Client: How does a nanobody grip a patch where hydrophobic side chains lie among exposed backbone groups and scattered charges? My target is Peptidase E from Shewanella sp.

Target sequence: MTVNALLLSSSRVGDTPYLSHAIPFIKPLTTNAQKWIFIPYAGVSMSYDTYLASVVAGLSELRLDISGIHQHPDPRQAIKDADGILIGGGNTFHLLHELYKYDLVHLIREEVMNGKPYIGWSAGSNVSGLSIRTTNDMPIIEPPSFTALNIVPFQLNPHYSNYRAPGHNGETRAQRLLEFTRVDPITPVVGIVEGSALWRQGETLSLLGDNPAYLFCGEQQEIPIPVGSDLSHLLK

Starting nanobody: EVQLVESGGGLVQPGRSLTLSCAASGFTFKIYSEGWYRQAPGKQRELVAAIVGGITIYADSVKGRFTISRDNAKNSIYLQMNSLRPEDTALYYCAARLLYSPEKYWGQGTQVTVSS

Predicted starting complex, target first:
Amino acid sequence: MTVNALLLSSSRVGDTPYLSHAIPFIKPLTTNAQKWIFIPYAGVSMSYDTYLASVVAGLSELRLDISGIHQHPDPRQAIKDADGILIGGGNTFHLLHELYKYDLVHLIREEVMNGKPYIGWSAGSNVSGLSIRTTNDMPIIEPPSFTALNIVPFQLNPHYSNYRAPGHNGETRAQRLLEFTRVDPITPVVGIVEGSALWRQGETLSLLGDNPAYLFCGEQQEIPIPVGSDLSHLLK
Amino acid sequence: EVQLVESGGGLVQPGRSLTLSCAASGFTFKIYSEGWYRQAPGKQRELVAAIVGGITIYADSVKGRFTISRDNAKNSIYLQMNSLRPEDTALYYCAARLLYSPEKYWGQGTQVTVSS
């Protein structure tokens, strides 16, 4: 069975409608997968039903059968029964906390590594890496571990931007990620800008989208990964 | 259980060379990254050199003098240290991370002393 995972930076790029930029990237993963389970646990600002409704609307042209994990009495069985897994954005700490609470971390990893298609955006991409230690999100709740799904063996930073607003004295994104790679210089971080994605197919890894990604490793910061790059070496 | 065993440390004069070895064993999963750290008395442990996802990295203080290499057949990494200086005196540790874990494994260290 071949791993098939799409790790989107964001649900929007610029003024685009919700998930619209991602449709061309998502479609190849849906060819033999009609029944999808959506995991809304990152969504803390709305009900899970409201969140699910927006995802169904955003993906409506794909004509998929999408249900929310919160609608099932047995979330573990819902994942086993689904053809594919969708994990949405929001707060990464809340997402991971709920994944551990329902004993889903190991299960999702096993299902995905055995070939069940995985699509994540924002927080859903953050949890697909080694750990959530490079999320942009506030730690609003304490999960039992920072260890995440490990669908890729490195760290991700979705919504990557090194922009600094005039007059703002806070650290740049690059400065924050360098703090991580100084603490753990043998674990790389890939910053993925909005509109871009990483696509793992078995042992291949591709950068999708029209913008470069950025590599952080040890003291090396913001090394551009050109548009269309093959990143498969980061899997091994 | 993963075990990392360093060797090749010793006392050397300034300007001379030394090769450190680190042999890895006892693992059921592939090693993702590995490298050399050092700690001098009263100092924090610092990365010296590493191989991470096919990327070789070096501390600025050792660039051009030290070379890390890997022999996959022997599950070993090496640190060739040329043009040694007294400030390279430290306990040198091998470290590794497995493909499916954020946890690092450490050797017990090998002492390098650069002195007249």

Consultant: It has to cover greasy surface without burying polar groups unpartnered. All structures and outcomes here are computed predictions about the interface, not measurements. Numbering is sequential along each chain, with no antibody scheme.

Client: How would binding shift with valine in place of Ser101, a CDR3 residue that grazes target Leu130?

Consultant: It would probably not shift, so the starting design remains the template, our best so far. Valine finds no steady partner, and hydrogen bonds from binder Arg97 and Tyr100 to target Thr187 and Asn150 disappear at little apparent cost.

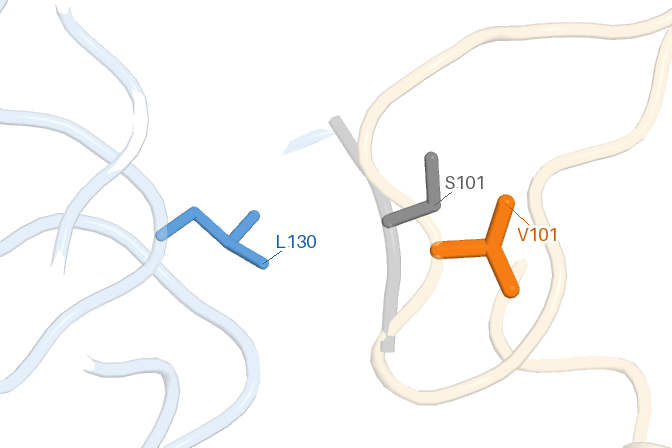
Valine (orange) in place of Ser101 (gray), with target Leu130 (blue). Here and below, any dashes link polar atoms that lie close in one sampled model; some don't hold up in repeat predictions, and the text doesn't count them.

Client: Do methionine in place of Glu34 and glutamate in place of Pro102 weaken binding? Glu34, in CDR1, has no steady contact; Pro102, in CDR3, rests on target Thr147.

Consultant: No, they are predicted to strengthen it, and this candidate becomes the template. Glu102 hydrogen-bonds to target Ser131 and Thr147 and forms a salt bridge with Arg133. That polar match plausibly helps, but Met34, though without a target partner, may share the credit.

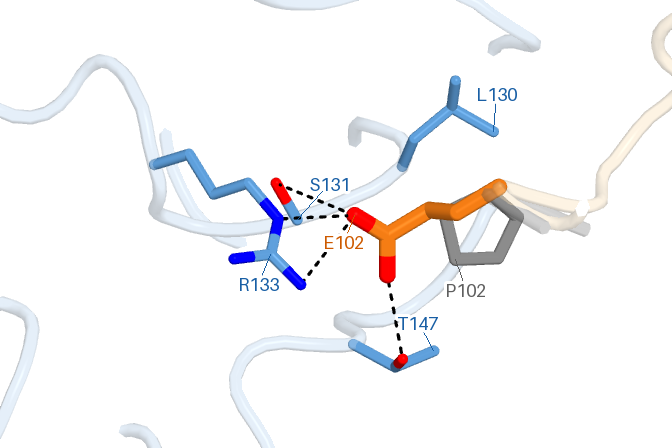
Glutamate in place of Pro102, with target Ser131, Arg133 and Thr147.

Client: How should a candidate with alanine in place of Ser33, isoleucine in place of Thr56 and glycine in place of Leu98 rank? Ser33 packs against target Ile186 and hydrogen-bonds to its backbone, Thr56 skims target Gln220, and Leu98 has no steady contact.

Consultant: Far below the template in predicted binding. No reliable pose emerges, so contacts cannot identify the cause.

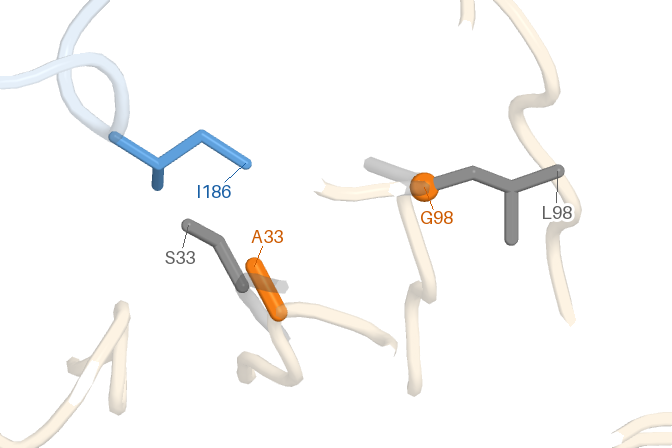
Alanine in place of Ser33 and glycine in place of Leu98, with target Ile186.

Client: How would binding shift with just alanine in place of Ser33 and isoleucine in place of Thr56?

Consultant: Probably not at all, so the template stays. Ala33 loses the hydrogen bond but still meets target Ile186, and Ile56 only skims Gln220. This implicates Gly98 in the previous loss, perhaps because glycine loosens CDR3.

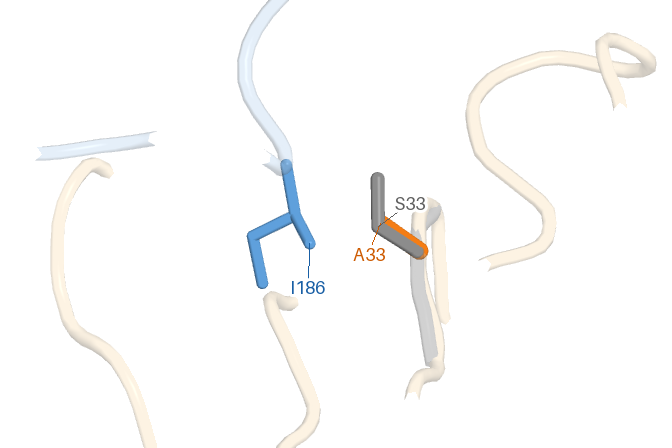
Alanine in place of Ser33, with target Ile186.

Client: Does glutamate in place of Gly54 weaken binding? This CDR2 glycine brushes target His233 and Lys236.

Consultant: No, predicted binding looks unaffected, and glycine stays. Glutamate leans on target His233 but forms no salt bridge with Lys236, so its charge may add little.

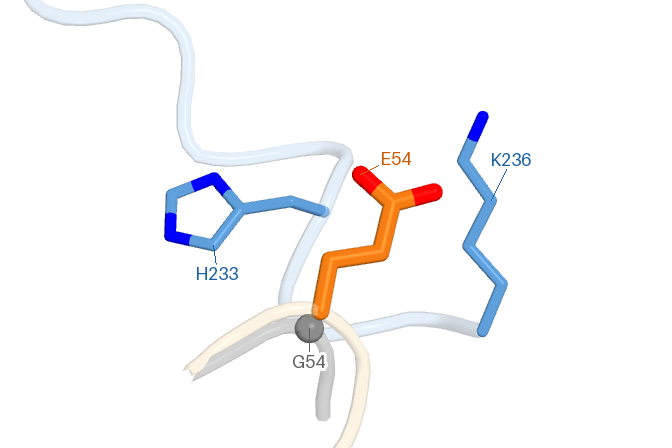
Glutamate in place of Gly54, with target His233 and Lys236.

Client: Where does a candidate with arginine in place of Lys30 and glycine in place of Met34 rank? Neither old CDR1 residue steadily touches the target.

Consultant: Level with the template in the predictions, so it is set aside. Arg30 just reaches target Lys236, and Gly34 target Ile186. CDR2 gains contacts with target Gly218 and Gln220, to no evident benefit.

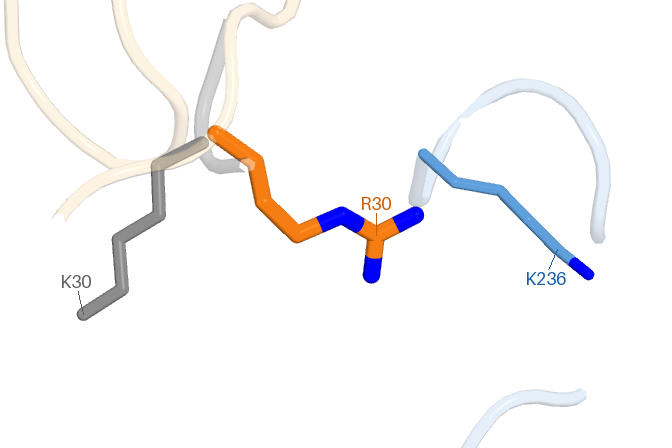
Arginine in place of Lys30, with target Lys236.

Client: How would binding shift with alanine in place of Ser33, leucine in place of Ile55 and arginine in place of Glu103? Ser33 holds target Ile186, Ile55 in CDR2 rests on target Leu215, and Glu103 has no steady partner.

Consultant: It would probably not shift, and none is kept. Ala33 still meets target Ile186, Leu55 moves onto target His233 and Leu234, and Arg103 stays free. Binder Tyr32 and Val52 lose some packing, so gains and losses may cancel.

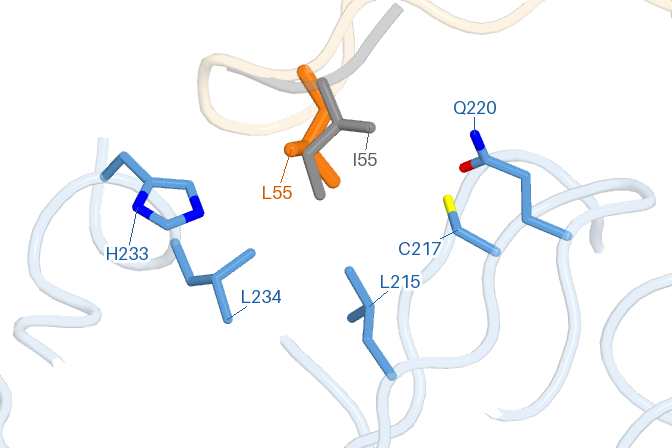
Leucine in place of Ile55, with target Leu215, His233 and Leu234.

Client: Do valine in place of Tyr32, threonine in place of Ser33 and phenylalanine in place of Tyr100 weaken binding? Tyr32 covers target Pro153, Pro188, Leu234 and Lys236 and bonds to the Leu234 backbone. Ser33 holds target Ile186, while Tyr100 packs around target Pro153 and hydrogen-bonds to Asn150 and Arg200.

Consultant: Yes, predicted binding falls sharply, with no trustworthy pose. Losing one aromatic ring and both tyrosine hydroxyls could explain it, but the mutations cannot be separated.

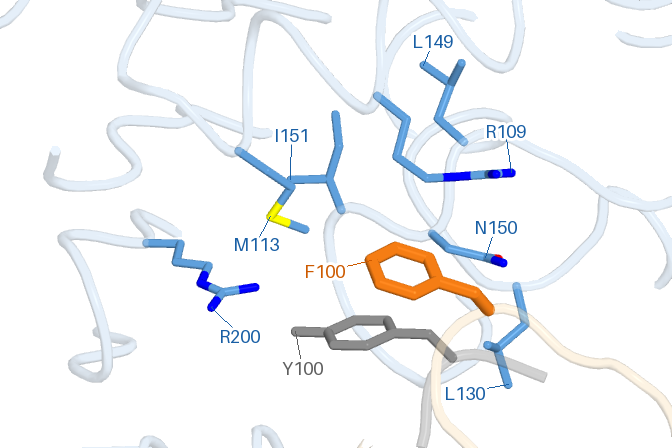
Phenylalanine in place of Tyr100, with target Arg109, Met113, Asn150 and Arg200.

Client: How should asparagine in place of Gly54, leucine in place of Arg97 and isoleucine in place of Tyr100 rank together? Arg97 touches target Ile186 and hydrogen-bonds to Thr187 and the Pro153 backbone; the other two sit as described.

Consultant: Far below the template, with the predicted placement uncertain. Aliphatic side chains cannot reproduce the hydrogen bonds of arginine or tyrosine, a possible cause that this combination leaves unproven.

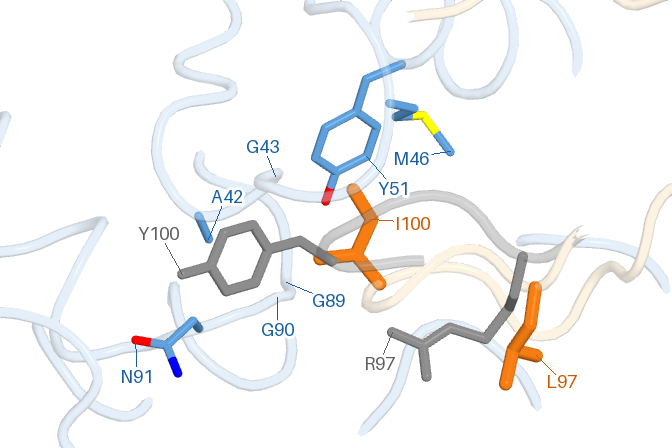
Isoleucine in place of Tyr100 and leucine in place of Arg97, with the old binder overlaid on the new pose near target Met46, Tyr51 and Asn91.

Client: How would binding shift with valine in place of Gly53, which in CDR2 lightly touches target His233, Leu234 and Lys236?

Consultant: It would likely weaken. Valine packs against target Pro188 and Leu234, but binder Tyr37 leaves target Pro185, and binder Glu102 loses target Ser131 and Arg133. In this template, the added bulk may nudge the whole nanobody.

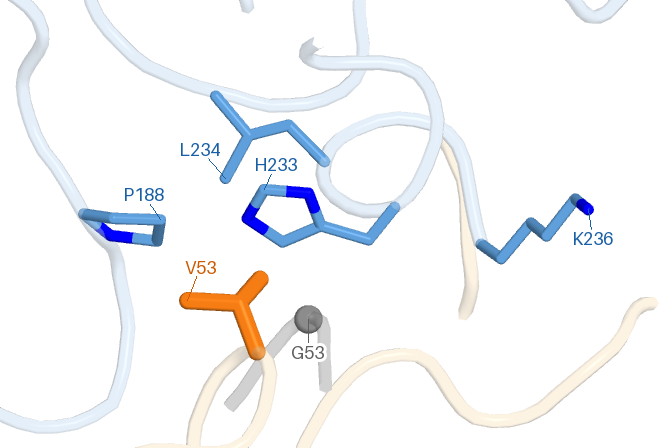
Valine in place of Gly53, with target Pro188 and Leu234.

Client: Does tryptophan in place of both Tyr32 and Glu102 weaken binding? Tyr32 lies against target Pro153, Pro188 and Leu234, and Glu102 bonds to target Ser131, Arg133 and Thr147.

Consultant: Yes, the expected loss is large, and no dependable pose remains. Tryptophan may be too bulky for the first site or poorly matched to the polar second.

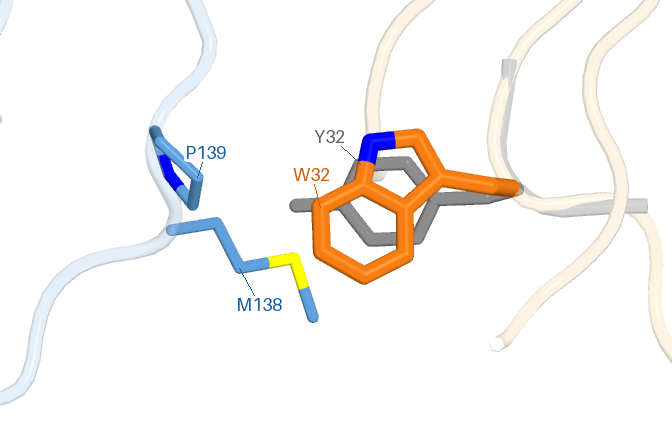
Tryptophan in place of Tyr32, with the old binder overlaid on the new pose near target Met138 and Pro139.

Client: Where does asparagine in place of Ile55, the partner of target Leu215, rank?

Consultant: Far below the template in predicted binding, without a settled pose. Since leucine is tolerated in an earlier combination, this position probably needs a hydrophobic side chain; an amide is costly to remove from water.

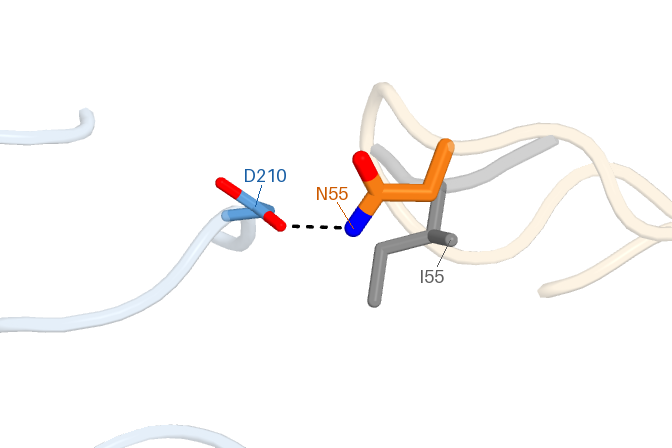
Asparagine in place of Ile55, with the old binder overlaid on the new pose near target Asp210.

Client: How would binding shift with arginine in place of Lys30, glycine in place of Met34 and valine in place of Gly53? Of the old residues, only Gly53 brushes the target, around Leu234.

Consultant: It would probably strengthen slightly, and all three enter the template. Val53 again meets target Pro188 and Leu234, but binder Glu102 now keeps its salt bridge. Arg30 has no steady contact and Gly34 grazes target Ile186. That pair, neutral by itself, seems to help accommodate valine.

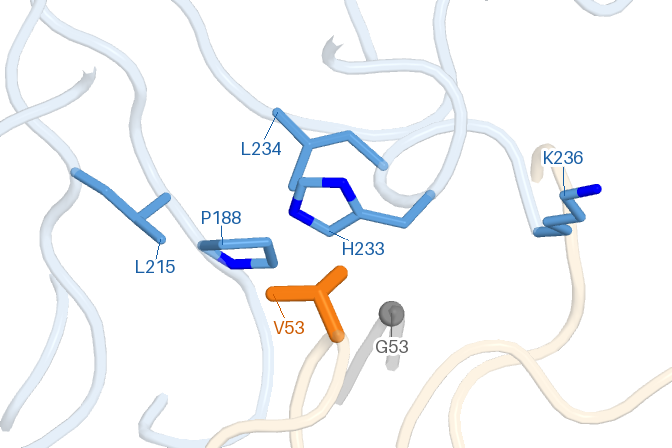
Valine in place of Gly53, with target Pro188, Leu215 and Leu234.

Client: Do methionine in place of Tyr32, methionine in place of Ala50 and aspartate in place of Tyr100 weaken binding? Both tyrosines contact target Pro153, among others, and Ala50 in CDR2 skims target Pro185 and Ile186.

Consultant: Yes, modelled binding drops steeply, and the placement is unreliable. Lost aromatic packing is a reasonable suspect, though crowding by Met50 could contribute.

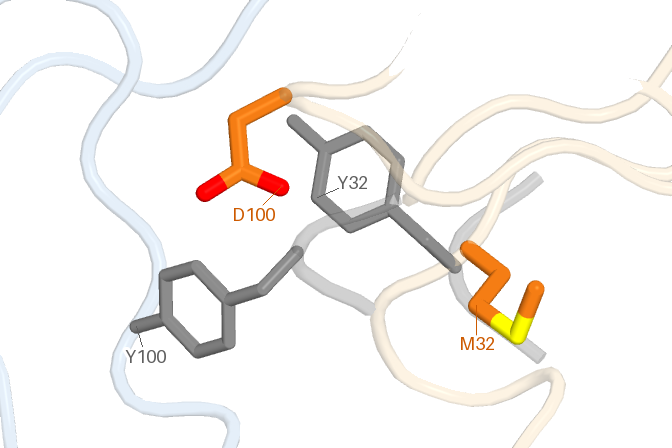
Aspartate in place of Tyr100 and methionine in place of Tyr32, with the old binder overlaid on the new pose.

Client: How should glutamate in place of Gly54 rank against this template, where the glycine has no steady contact?

Consultant: Level in predicted binding, so it is not adopted. Glu54 and Val53 both gain contact with target His233, which again appears to offer little.

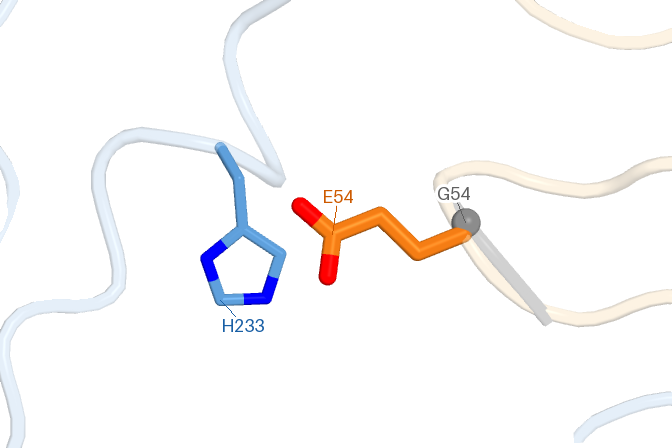
Glutamate in place of Gly54, with target His233.

Client: How would binding shift with isoleucine in place of Leu98, which has no steady target partner?

Consultant: It would probably strengthen slightly, making this the template. Ile98 also stays off the target. Binder Tyr100 trades packing on target Asn150 and Val152 for Met113, and binder Glu102 loses its salt bridge. Branching near the backbone may reshape CDR3, but the contacts do not clearly explain the gain.

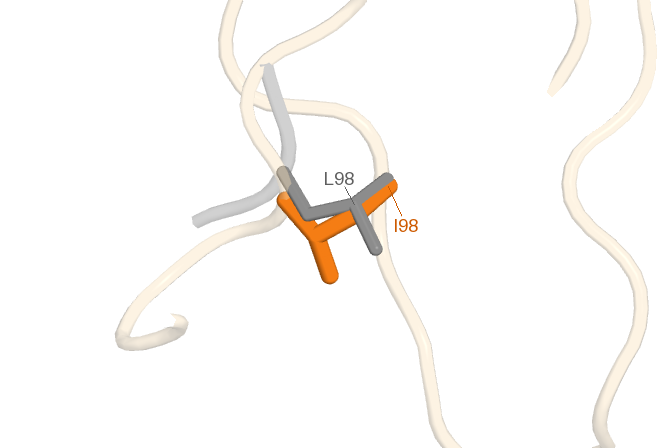
Isoleucine in place of Leu98, with no target residue near enough to draw.

Client: Do methionine in place of Gly34, valine in place of Ile57 and isoleucine in place of Lys104 weaken binding? Gly34 grazes target Ile186, Ile57 rests on target Cys217, and Lys104 pairs with target Asp184 while touching Ile186.

Consultant: Yes, they are predicted to, so the template stands. Met34 still grazes target Ile186, and Val57 adds target Gly218 and Gln220. Ile104 keeps the packing but cannot form the salt bridge, a plausible cause that is not tested alone.

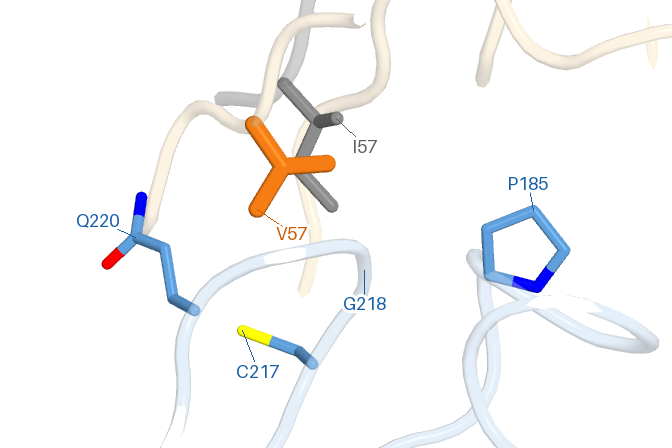
Valine in place of Ile57, with target Cys217, Gly218 and Gln220.

Client: Which design is best overall?

Consultant: The one carrying Arg30, Gly34, Val53, Ile98 and Glu102, predicted to bind far better than the start, with a confidently modelled interface.

Its sequence: EVQLVESGGGLVQPGRSLTLSCAASGFTFRIYSGGWYRQAPGKQRELVAAIVVGITIYADSVKGRFTISRDNAKNSIYLQMNSLRPEDTALYYCAARILYSEEKYWGQGTQVTVSS

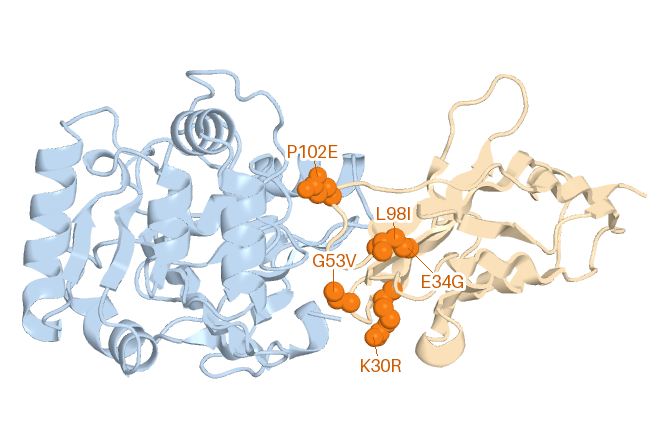
The final complex, with the target pale blue, the binder pale orange and the changed side chains as orange spheres.

Client: What does this target want from a binder?

Consultant: The predictions favor hydrophobic cover backed by polar anchors. Binder Tyr32 spans target Pro153, Pro188 and Leu234, while binder Tyr100 meets target Met113, Pro153 and Arg200. Aliphatic residues at binder positions 52, 53, 55 and 57 cover target Ile186, Pro188, Cys217 and Leu234. Binder Arg97 and Lys104 supply positive charge for target Asp184.

They also favor leucine or isoleucine at binder position 98, and valine at 53 only alongside Arg30 and Gly34. They disfavor asparagine at 55, glycine at 98, and combinations that remove either tyrosine or those two positive charges. Extra contacts around target His233 or Gln220 bring no clear predicted benefit.